Student: The site on this target poses a mixed chemical problem. Greasy side chains line its strands, exposed backbone there wants hydrogen-bonding partners, and the loops around it carry both positive and negative charges. A binder has to bury grease without stranding polar groups, and match each charge with its opposite. Which protein is it?

Tutor: It's the bacterial mechanosensitive ion channel MscS C-terminal domain-containing protein. Channels of the MscS family open under membrane tension and help bacteria survive osmotic shock. Keep in mind that nothing we discuss has been made or tested in a laboratory: the structures and the binding effects alike are computed predictions.

Student: Then here are the two sequences we start from.
Target: MFIPTSVTIGYDAPWRQVQSLLLLAAERTPGLRKEPKPVVLQASLEDFYVKYTLLVCLERQQSRPFVFHALHANIQDLFNEYGVQIMSPNYVLDPAAPKVVAKKDWFAAPAHPDPPSGSSQQP
Starting binder: SEARRREIREHARELAGIFDRVIAKHQREIARLPPGDTERRRRLEQFVKNEKESKAEHMRRFAERLQ

Structure prediction before any mutation:
């Protein structure tokens, strides 16, 4: 069973890049089946953005919430890393500057990178 | 194995159905366009063409796995 998740991306992003980023996010996400391979389709051509839909199969259906949490985190990280803005579906005007998060800011306080196993966490 | 081949066919049919629904949605959008809206019509027609080509490529990949 193919399960969908979607992002809305401006026309200023090359569609081949968007497709590649979504497929790479799926590849990095544990709990997704490798066969059938994930599929990207451009589901809707809207006034200010394109809706891309990523279709995936789960290894275990009951893991869907946890797998999709990780998938969405990977999508956000990859799109931010490559400077591709994910737009609001209610957007009606292009922003003057890209709304992306630079890698140096991924772990703005109070977030921090995962500590090594067994380390104490601190504020 | 026959069970694996059955699963491949089921996924192919499911994915084809998803593509068909999206293509049909966009074809209905084209049908609703005013006759004078040539630029939006051109974009939507190209979009539908790309969706059909993508569907064909994915179906070919499933067919190859059944060989």
């Amino acid at each position: 069973m193919f399960i969908p998740t979607s992002v809305t991306i401006g026309y200023d992003a090359p569609w081949r890049q968007v497709q590649s980023l979504l497929l790479l996010a799926a590849e990095r996400t544990p709990g997704l089946r490798k066969e059938p391979k994930p599929v990207v389709l451009q589901a809707s051509l809207e006034d200010f953005y394109v809706k891309y839909t990523l279709l995936v199969c789960l290894e275990r259906q009951q893991s869907r919430p946890f797998v999709f949490h990780a998938l969405h985190a990977n999508i956000q990280d990859l799109f931010n890393e490559y400077g591709v803005q994910i737009m609001s579906p209610n957007y009606v005007l292009d922003p003057a500057a890209p709304k992306v998060v630079a890698k140096k800011d991924w772990f703005a306080a109070p977030a921090h990178p995962d500590p090594p196993s067994g380390s104490s966490q601190q504020p | 194995s026959e069970a694996r081949r059955r699963e491949i066919r089921e996924h192919a049919r499911e994915l084809a159905g998803i593509f068909d629904r999206v293509i049909a949605k966009h074809q209905r959008e084209i049908a609703r366009l005013p006759p004078g809206d040539t630029e939006r019509r051109r974009r939507l027609e190209q979009f539908v063409k790309n969706e059909k080509e993508s569907k064909a490529e994915h179906m070919r990949r499933f067919a190859e796995r059944l060989q």

Tutor: The binder uses two helices. On helix 1, E7 pairs with the target's R33, while L15, I18, F19 and V22 cover the target's hydrophobic residues V39, L41 and L55. Helix 2 adds L44 and F47 near the target's L45, and F62 and R65 near its P36 and E35. We compare each change with the best design so far, the reference, and carry it forward only if its predicted binding is better.

Student: Let me begin on helix 2, where F62 packs against the target's P36. Should I prioritize F62R when choosing which binders to make?

Tutor: No, deprioritize it; predicted binding falls. The model gives no trustworthy placement for R62, so I can't name new contacts. A likely reason is that a charged side chain replaces an aromatic one that was covering a proline. The starting design remains the reference.

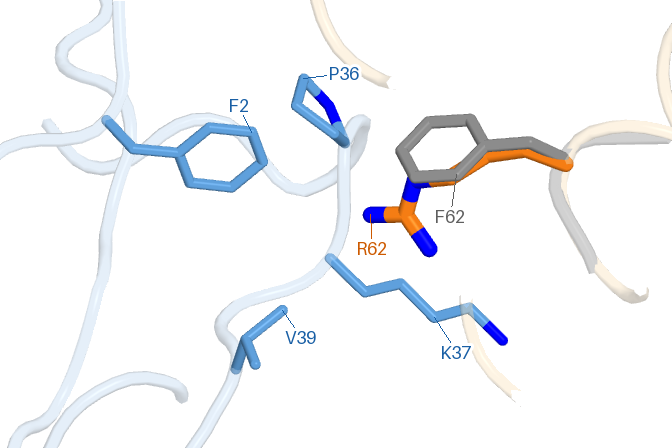
F62R, laid onto the earlier design's pose, near target residues F2, P36, K37 and V39; old side chain gray, new one orange, target residues blue. In every panel, a dashed line is a polar contact in that particular model; the discussion ignores those that don't recur across predictions.

Student: L44, also on helix 2, packs on the target's L45. Is predicted binding worse or better with L44S?

Tutor: Worse, and by a large margin. Again the model offers no reliable position for the new side chain. Serine is small and polar, so it probably can't replace the greasy contact leucine makes with the target's L45. The reference stays put.

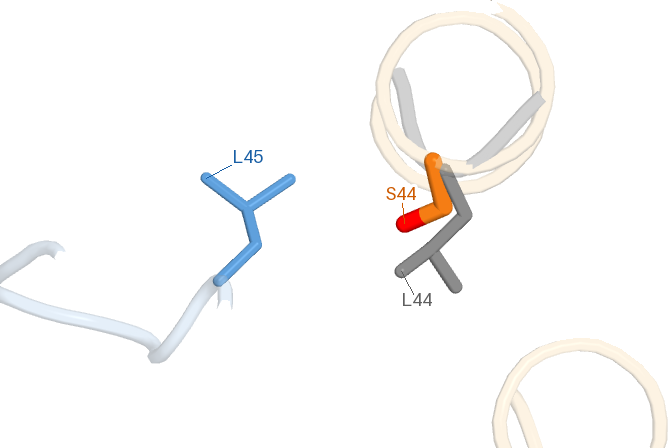
L44S, laid onto the earlier design's pose, near the target's L45.

Student: Back to F62 and its contact with the target's P36. Which direction does predicted binding move with F62H?

Tutor: Downward. H62 is placed, but it only grazes the target's P36. Histidine keeps a ring, yet it is smaller and more polar than phenylalanine, which may explain the weaker contact. The reference is unchanged.

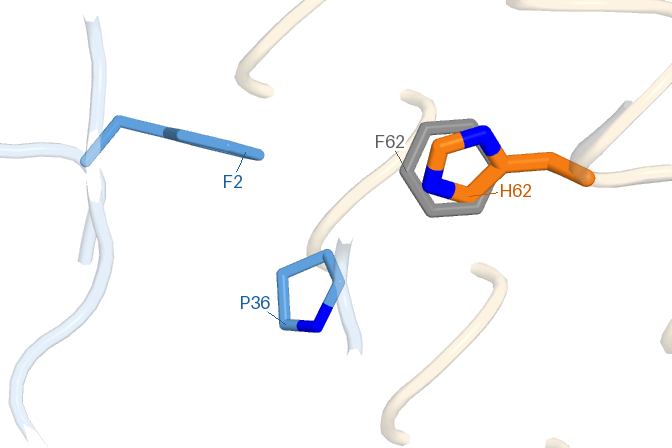
F62H near the target's F2 and P36.

Student: At L44, what about a long, charged side chain in place of the one that packs on the target's L45? Is predicted binding diminished in the L44K variant?

Tutor: No, it is undiminished: about level with the reference, which we keep. K44 has little contact with the target's L45, while the binder's H26 now packs on the target's S44. Perhaps lysine's long carbon chain makes it more tolerable here than serine, but the contacts don't settle that.

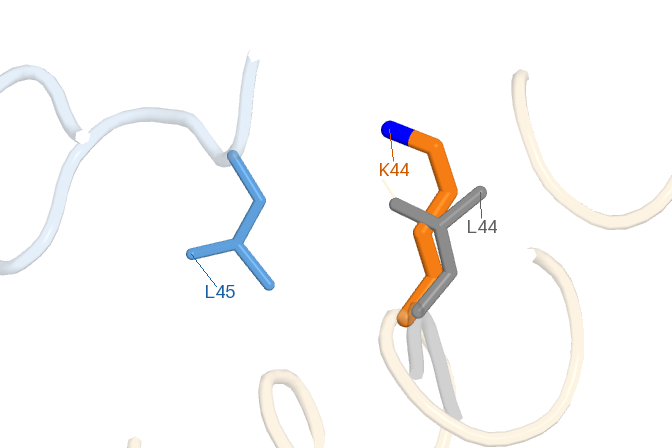
L44K near the target's L45.

Student: R65, near the end of helix 2, packs on the target's E35 and forms a salt bridge with it. Should I prioritize R65E?

Tutor: No particular reason to; predicted binding is about the same. That is surprising, because E65 places a negative charge close to the target's negative E35. The contacts alone would suggest a loss, so this salt bridge may count for little in the prediction. The starting design is still the reference.

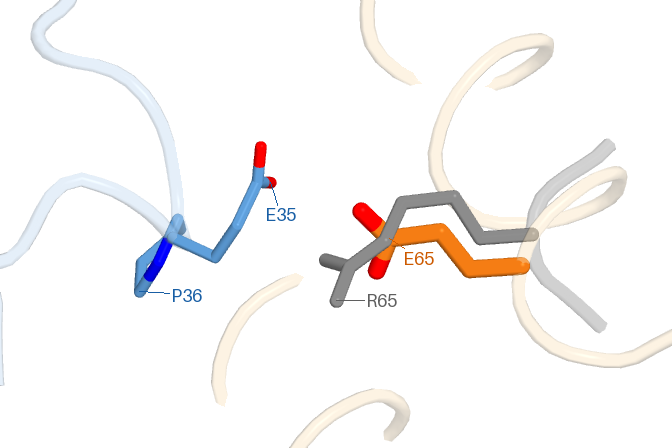
R65E near the target's E35 and P36.

Student: Now two changes together on helix 2. F47 packs on the target's Q42 and L45, and E51 has only a slight contact with Q42. Is predicted binding better or worse with F47Y and E51K?

Tutor: Worse. Y47 still packs on the target's L45 and gains hydrogen bonds to the backbone of its Q42 and A43, and K51 packs on its L41. Elsewhere, though, the binder's F19 loses the target's V39, L44 loses L45, and H26 swaps its hydrogen bond to the backbone of A43 for packing on S44. The new contacts may not repay those losses, and the pair can't tell us which change is responsible. The reference stands.

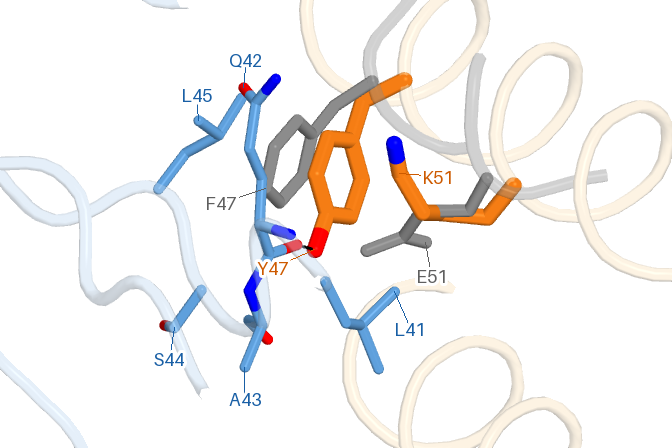
F47Y and E51K near target residues L41, Q42, A43, S44 and L45.

Student: On helix 1, L15 packs on the target's F2 and V39. Which way does predicted binding go with L15V?

Tutor: Downward, and far. No dependable pose emerges for V15. Valine is still hydrophobic but shorter, so it may not fill the space between the target's F2 and V39. We keep the reference.

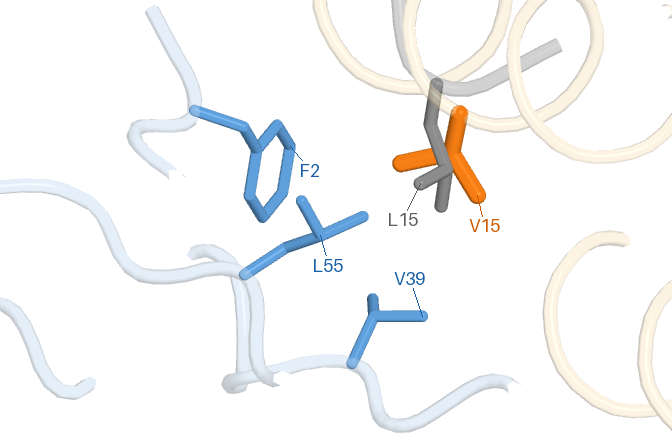
L15V, laid onto the earlier design's pose, near the target's F2, V39 and L55.

Student: Another pair, one change per helix. E14 on helix 1 packs on the target's M1 and F2 and hydrogen-bonds to the backbone of F2. R43 on helix 2 has only a slight contact with the target's L45. Is predicted binding diminished with E14W and R43I together?

Tutor: Yes, strongly diminished. The model is unsure where either new side chain goes. Tryptophan can't offer the carboxylate that E14 used, which is one plausible cause, but this result alone can't separate the two changes. The reference doesn't move.

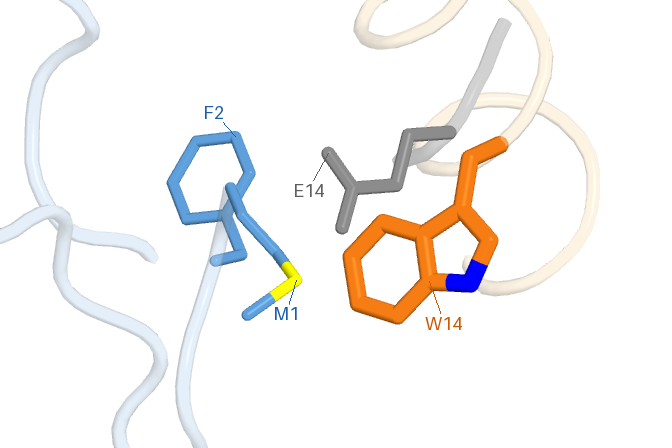
E14W, from the variant that also carries R43I, near the target's M1 and F2.

Student: Then take R43I alone, with E14 left in place. Should I prioritize it?

Tutor: Yes, prioritize it; predicted binding rises. I43 packs on the target's L45, where R43 had little contact. A greasy side chain probably suits that leucine better than a charged one. It also points to E14W as the source of the trouble in the pair. R43I is carried forward, so the reference now has I43.

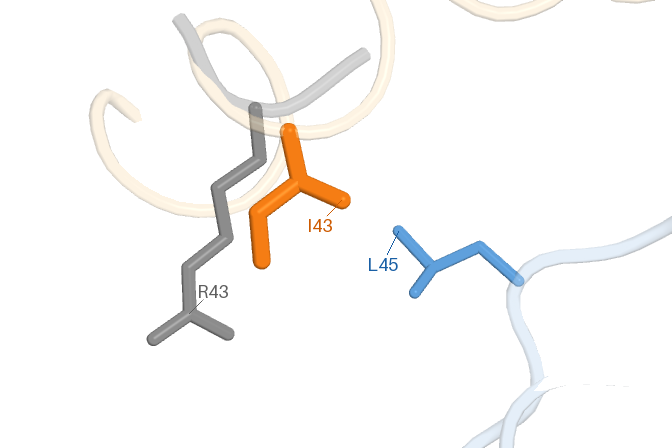
R43I, with the old binder laid onto the new pose, near the target's L45.

Student: E7 on helix 1 holds a salt bridge with the target's R33. Is predicted binding better or worse with E7L?

Tutor: Worse, by a wide margin. L7 has no position we can trust. Leucine has no charge to pair with the target's arginine, so losing the salt bridge is the likely reason. The reference keeps E7.

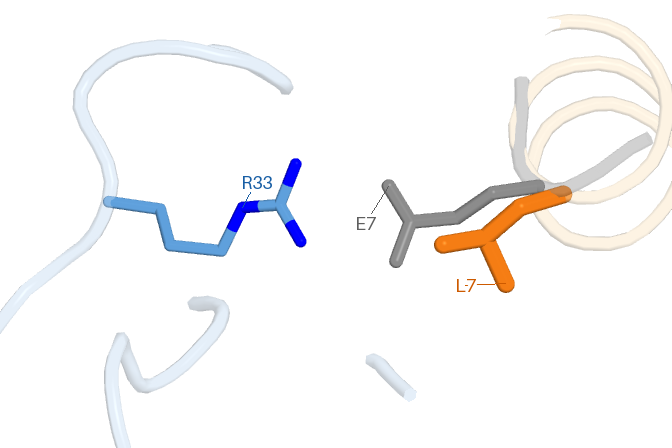
E7L, laid onto the earlier design's pose, near the target's R33.

Student: E51 on helix 2 only just reaches the target's Q42. Which direction does predicted binding move with E51D, which keeps the charge but shortens the side chain?

Tutor: Upward. D51 itself makes only slight contact, now with the target's L41, and the binder's H26 moves its hydrogen bond from the backbone of the target's A43 to that of Q42. Those small shifts don't really explain the gain. E51D joins R43I in the reference.

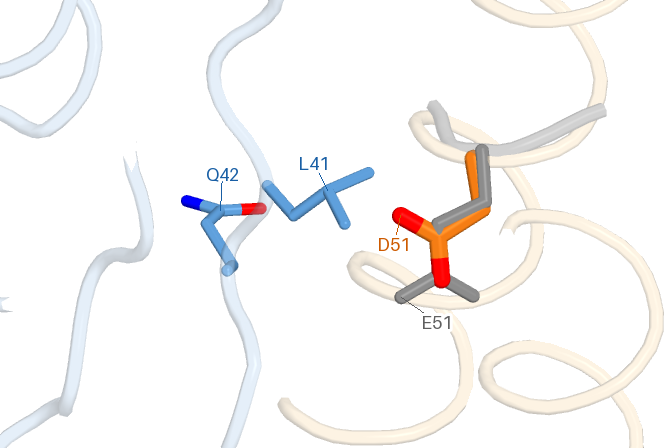
E51D near the target's L41 and Q42.

Student: In this reference, F47 packs on the target's Q42, L45 and V50. Is predicted binding diminished in the F47W variant?

Tutor: Yes, diminished. W47 keeps all of those contacts, adds packing on the target's S44 and gains a hydrogen bond to its Q42. However, the binder's N50 loses its packing on the target's W15 and its own hydrogen bond to Q42. The larger ring may be crowding its neighbour. F47 stays in the reference.

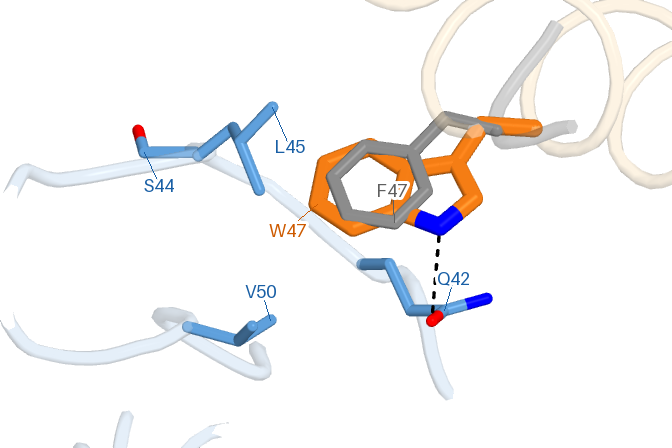
F47W near target residues Q42, S44, L45 and V50.

Student: Next, a pair that spans both helices: H26N and F47M. H26 hydrogen-bonds to the backbone of the target's Q42, and F47 packs on its Q42, L45 and V50. Should I prioritize the pair?

Tutor: Yes, prioritize it; predicted binding rises. N26 hydrogen-bonds to the backbone of the target's A43, and M47 packs on its Q42, S44, L45 and V50. The binder's V22 also gains packing on the target's L41 and A43. There are costs: K25 loses its hydrogen bonds to A43 and S44, and R40 trades a salt bridge with D47 for a hydrogen bond to the backbone of E46. Flexible, greasy methionine may suit this patch, but the credit is shared for now. Both changes enter the reference.

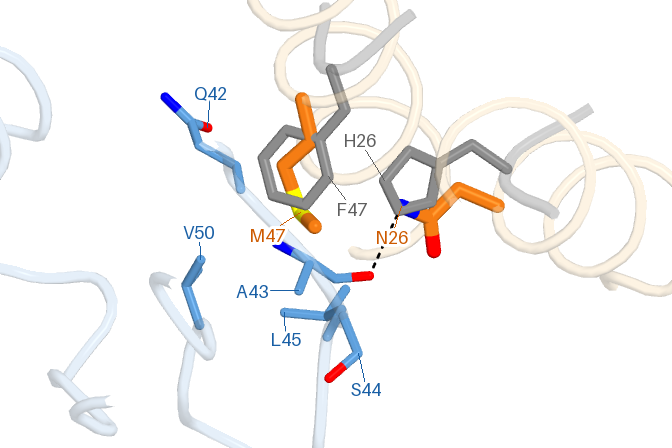
H26N and F47M near target residues Q42, A43, S44, L45 and V50.

Student: H58 on helix 2 packs on the target's V39. Is predicted binding better or worse with H58Y?

Tutor: Neither; it's about unchanged. Y58 keeps the packing on V39 and adds a hydrogen bond to the backbone of the target's P38. Meanwhile the binder's R61 ends up close to the target's K37, two positive charges together, which may offset the gain. The reference keeps H58.

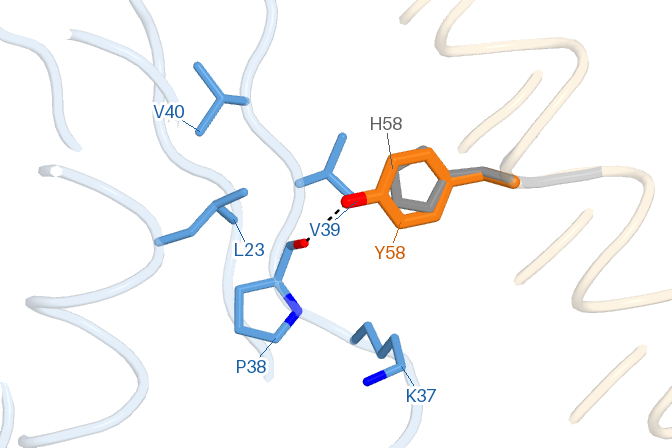
H58Y, with the old binder laid onto the new pose, near target residues L23, K37, P38, V39 and V40.

Student: H11 on helix 1 packs on the target's P36. Which direction does predicted binding move with H11F?

Tutor: Nowhere much; it stays about flat. F11 reaches more of the target, packing on F2, R33, P36 and C57, but the binder's R61 again sits near the target's K37. More contact doesn't bring a predicted gain here, and that like-charge approach may be part of why. H11 remains.

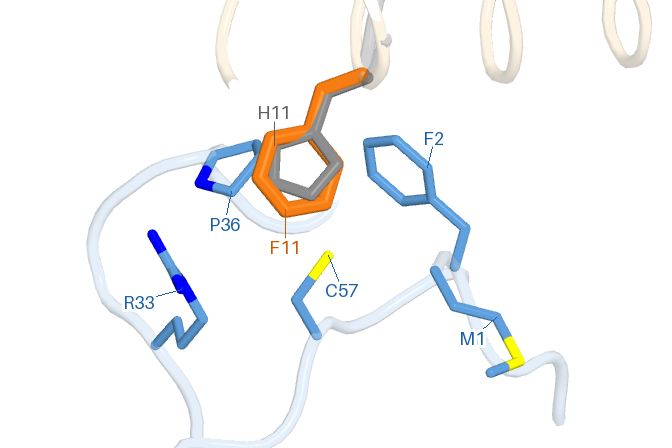
H11F near target residues M1, F2, R33, P36 and C57.

Student: L44 again, still packing on the target's L45. Is predicted binding diminished in the L44F variant?

Tutor: Yes, diminished. F44 still packs on L45, and the binder's N26 gains a hydrogen bond to the backbone of the target's Q42, but R40 loses its bond to the backbone of E46. The extra bulk of phenylalanine may fit less well. L44 stays in the reference.

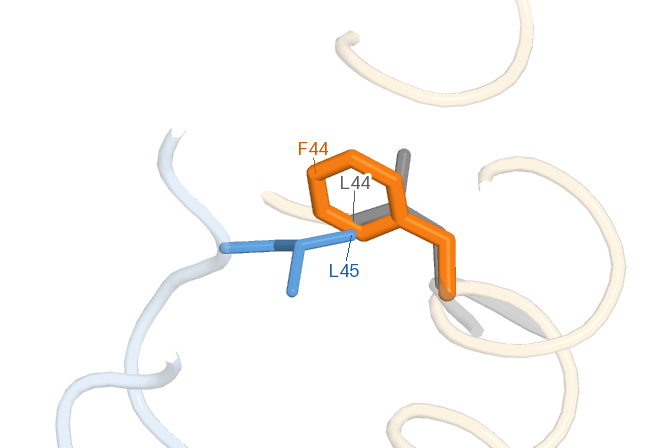
L44F near the target's L45.

Student: L15 still packs on the target's F2 and V39. Should I prioritize L15Q, which is similar in length but polar?

Tutor: No, deprioritize it; predicted binding falls far. Q15 can't be placed with confidence. Its polar amide is probably a poor match for two hydrophobic neighbours. The reference holds.

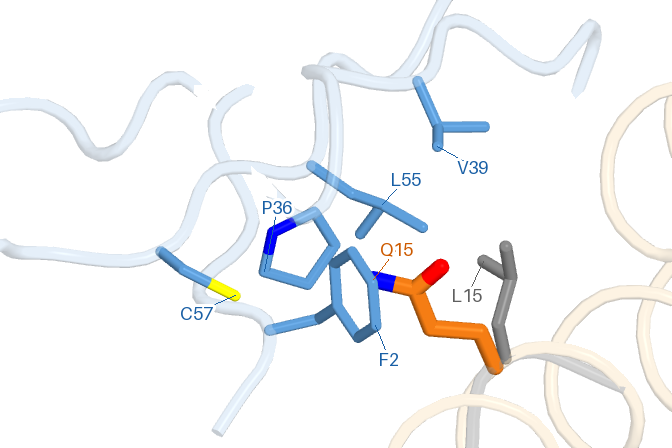
L15Q, laid onto the earlier design's pose, near target residues F2, P36, V39, L55 and C57.

Student: N26 hydrogen-bonds to the backbone of the target's A43. Is predicted binding better or worse with N26H, which restores histidine but leaves M47 in place?

Tutor: Worse, and greatly so. H26 hydrogen-bonds to the backbone of the target's Q42 instead. K25 regains its bonds to A43 and S44, but V22 loses its packing on L41 and A43, and R40 loses the backbone of E46. The smaller asparagine may simply fit better beside M47. This also shows that M47 needs N26 for the pair's predicted gain. N26 stays.

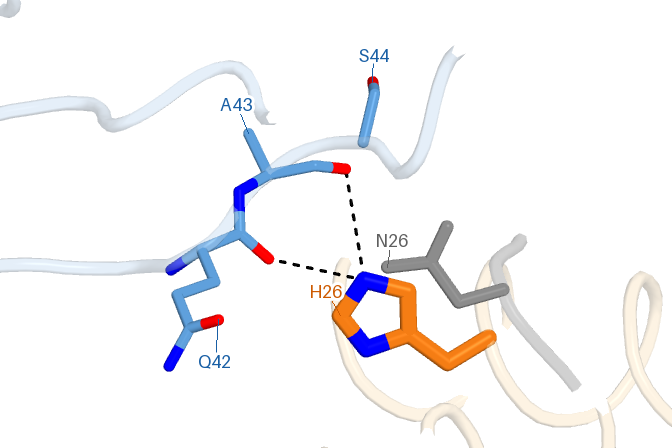
N26H near the target's Q42, A43 and S44.

Student: Finally, H11 and its packing on the target's P36. Which way does predicted binding move with H11N?

Tutor: Neither way; it's about the same. N11 still packs on P36, though the binder's R61 again comes close to the target's K37. Since phenylalanine was level here too, this position seems tolerant. The reference stands.

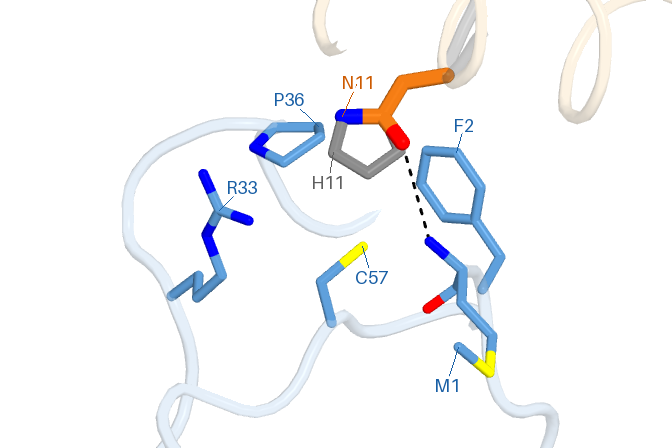
H11N near target residues M1, F2, R33, P36 and C57.

Student: So which design is the overall best?

Tutor: The reference as it now stands, with H26N, R43I, F47M and E51D. Its binding is predicted to be far better than the starting design's.
Final binder: SEARRREIREHARELAGIFDRVIAKNQREIARLPPGDTERRRILEQMVKNDKESKAEHMRRFAERLQ

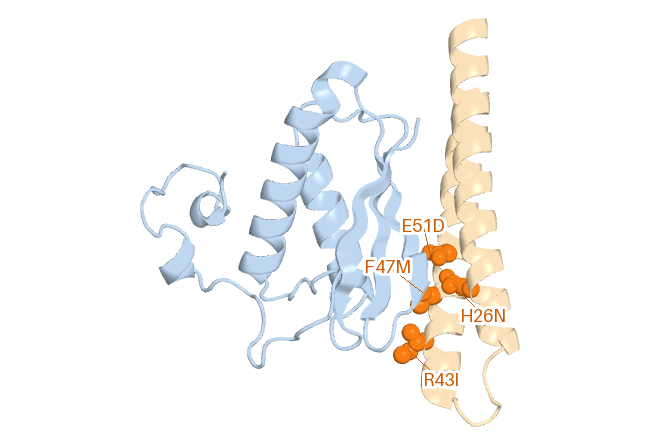
The whole final complex, target pale blue and binder pale orange, with the side chains that differ from the start as orange spheres.

Student: What does this target want from a binder, then?

Tutor: On helix 1, the predictions favor an acid at 7 to pair with the target's R33, and leucine at 15 between its F2 and V39, where both a shorter and a polar replacement fare far worse. They also favor keeping glutamate at 14, since tryptophan there looks harmful once R43I is tested alone. I18, F19 and V22 cover the target's greasy strand residues, but they were never varied, so their importance is only inferred from contacts. At 26, asparagine is strongly favored over histidine when M47 is present.

On helix 2, the predictions favor a hydrophobic side chain at 43, facing the target's L45. At 44, leucine serves well; serine is far worse and phenylalanine worse, yet lysine was level in the starting design, so grease isn't strictly required. Methionine at 47 works alongside N26, though it was never tested without a partner against the design it replaced. Tryptophan there is disfavored, and tyrosine was only seen together with E51K. Aspartate is favored over glutamate at 51, for reasons the contacts leave unclear. Phenylalanine at 62 should stay over the target's P36, as arginine and histidine both weaken the prediction.

Positions 11, 58 and 65 look tolerant of the changes tried. What to avoid is polar or undersized side chains at 15, losing the acid at 7, and assuming that a bigger side chain or a longer list of contacts means better binding.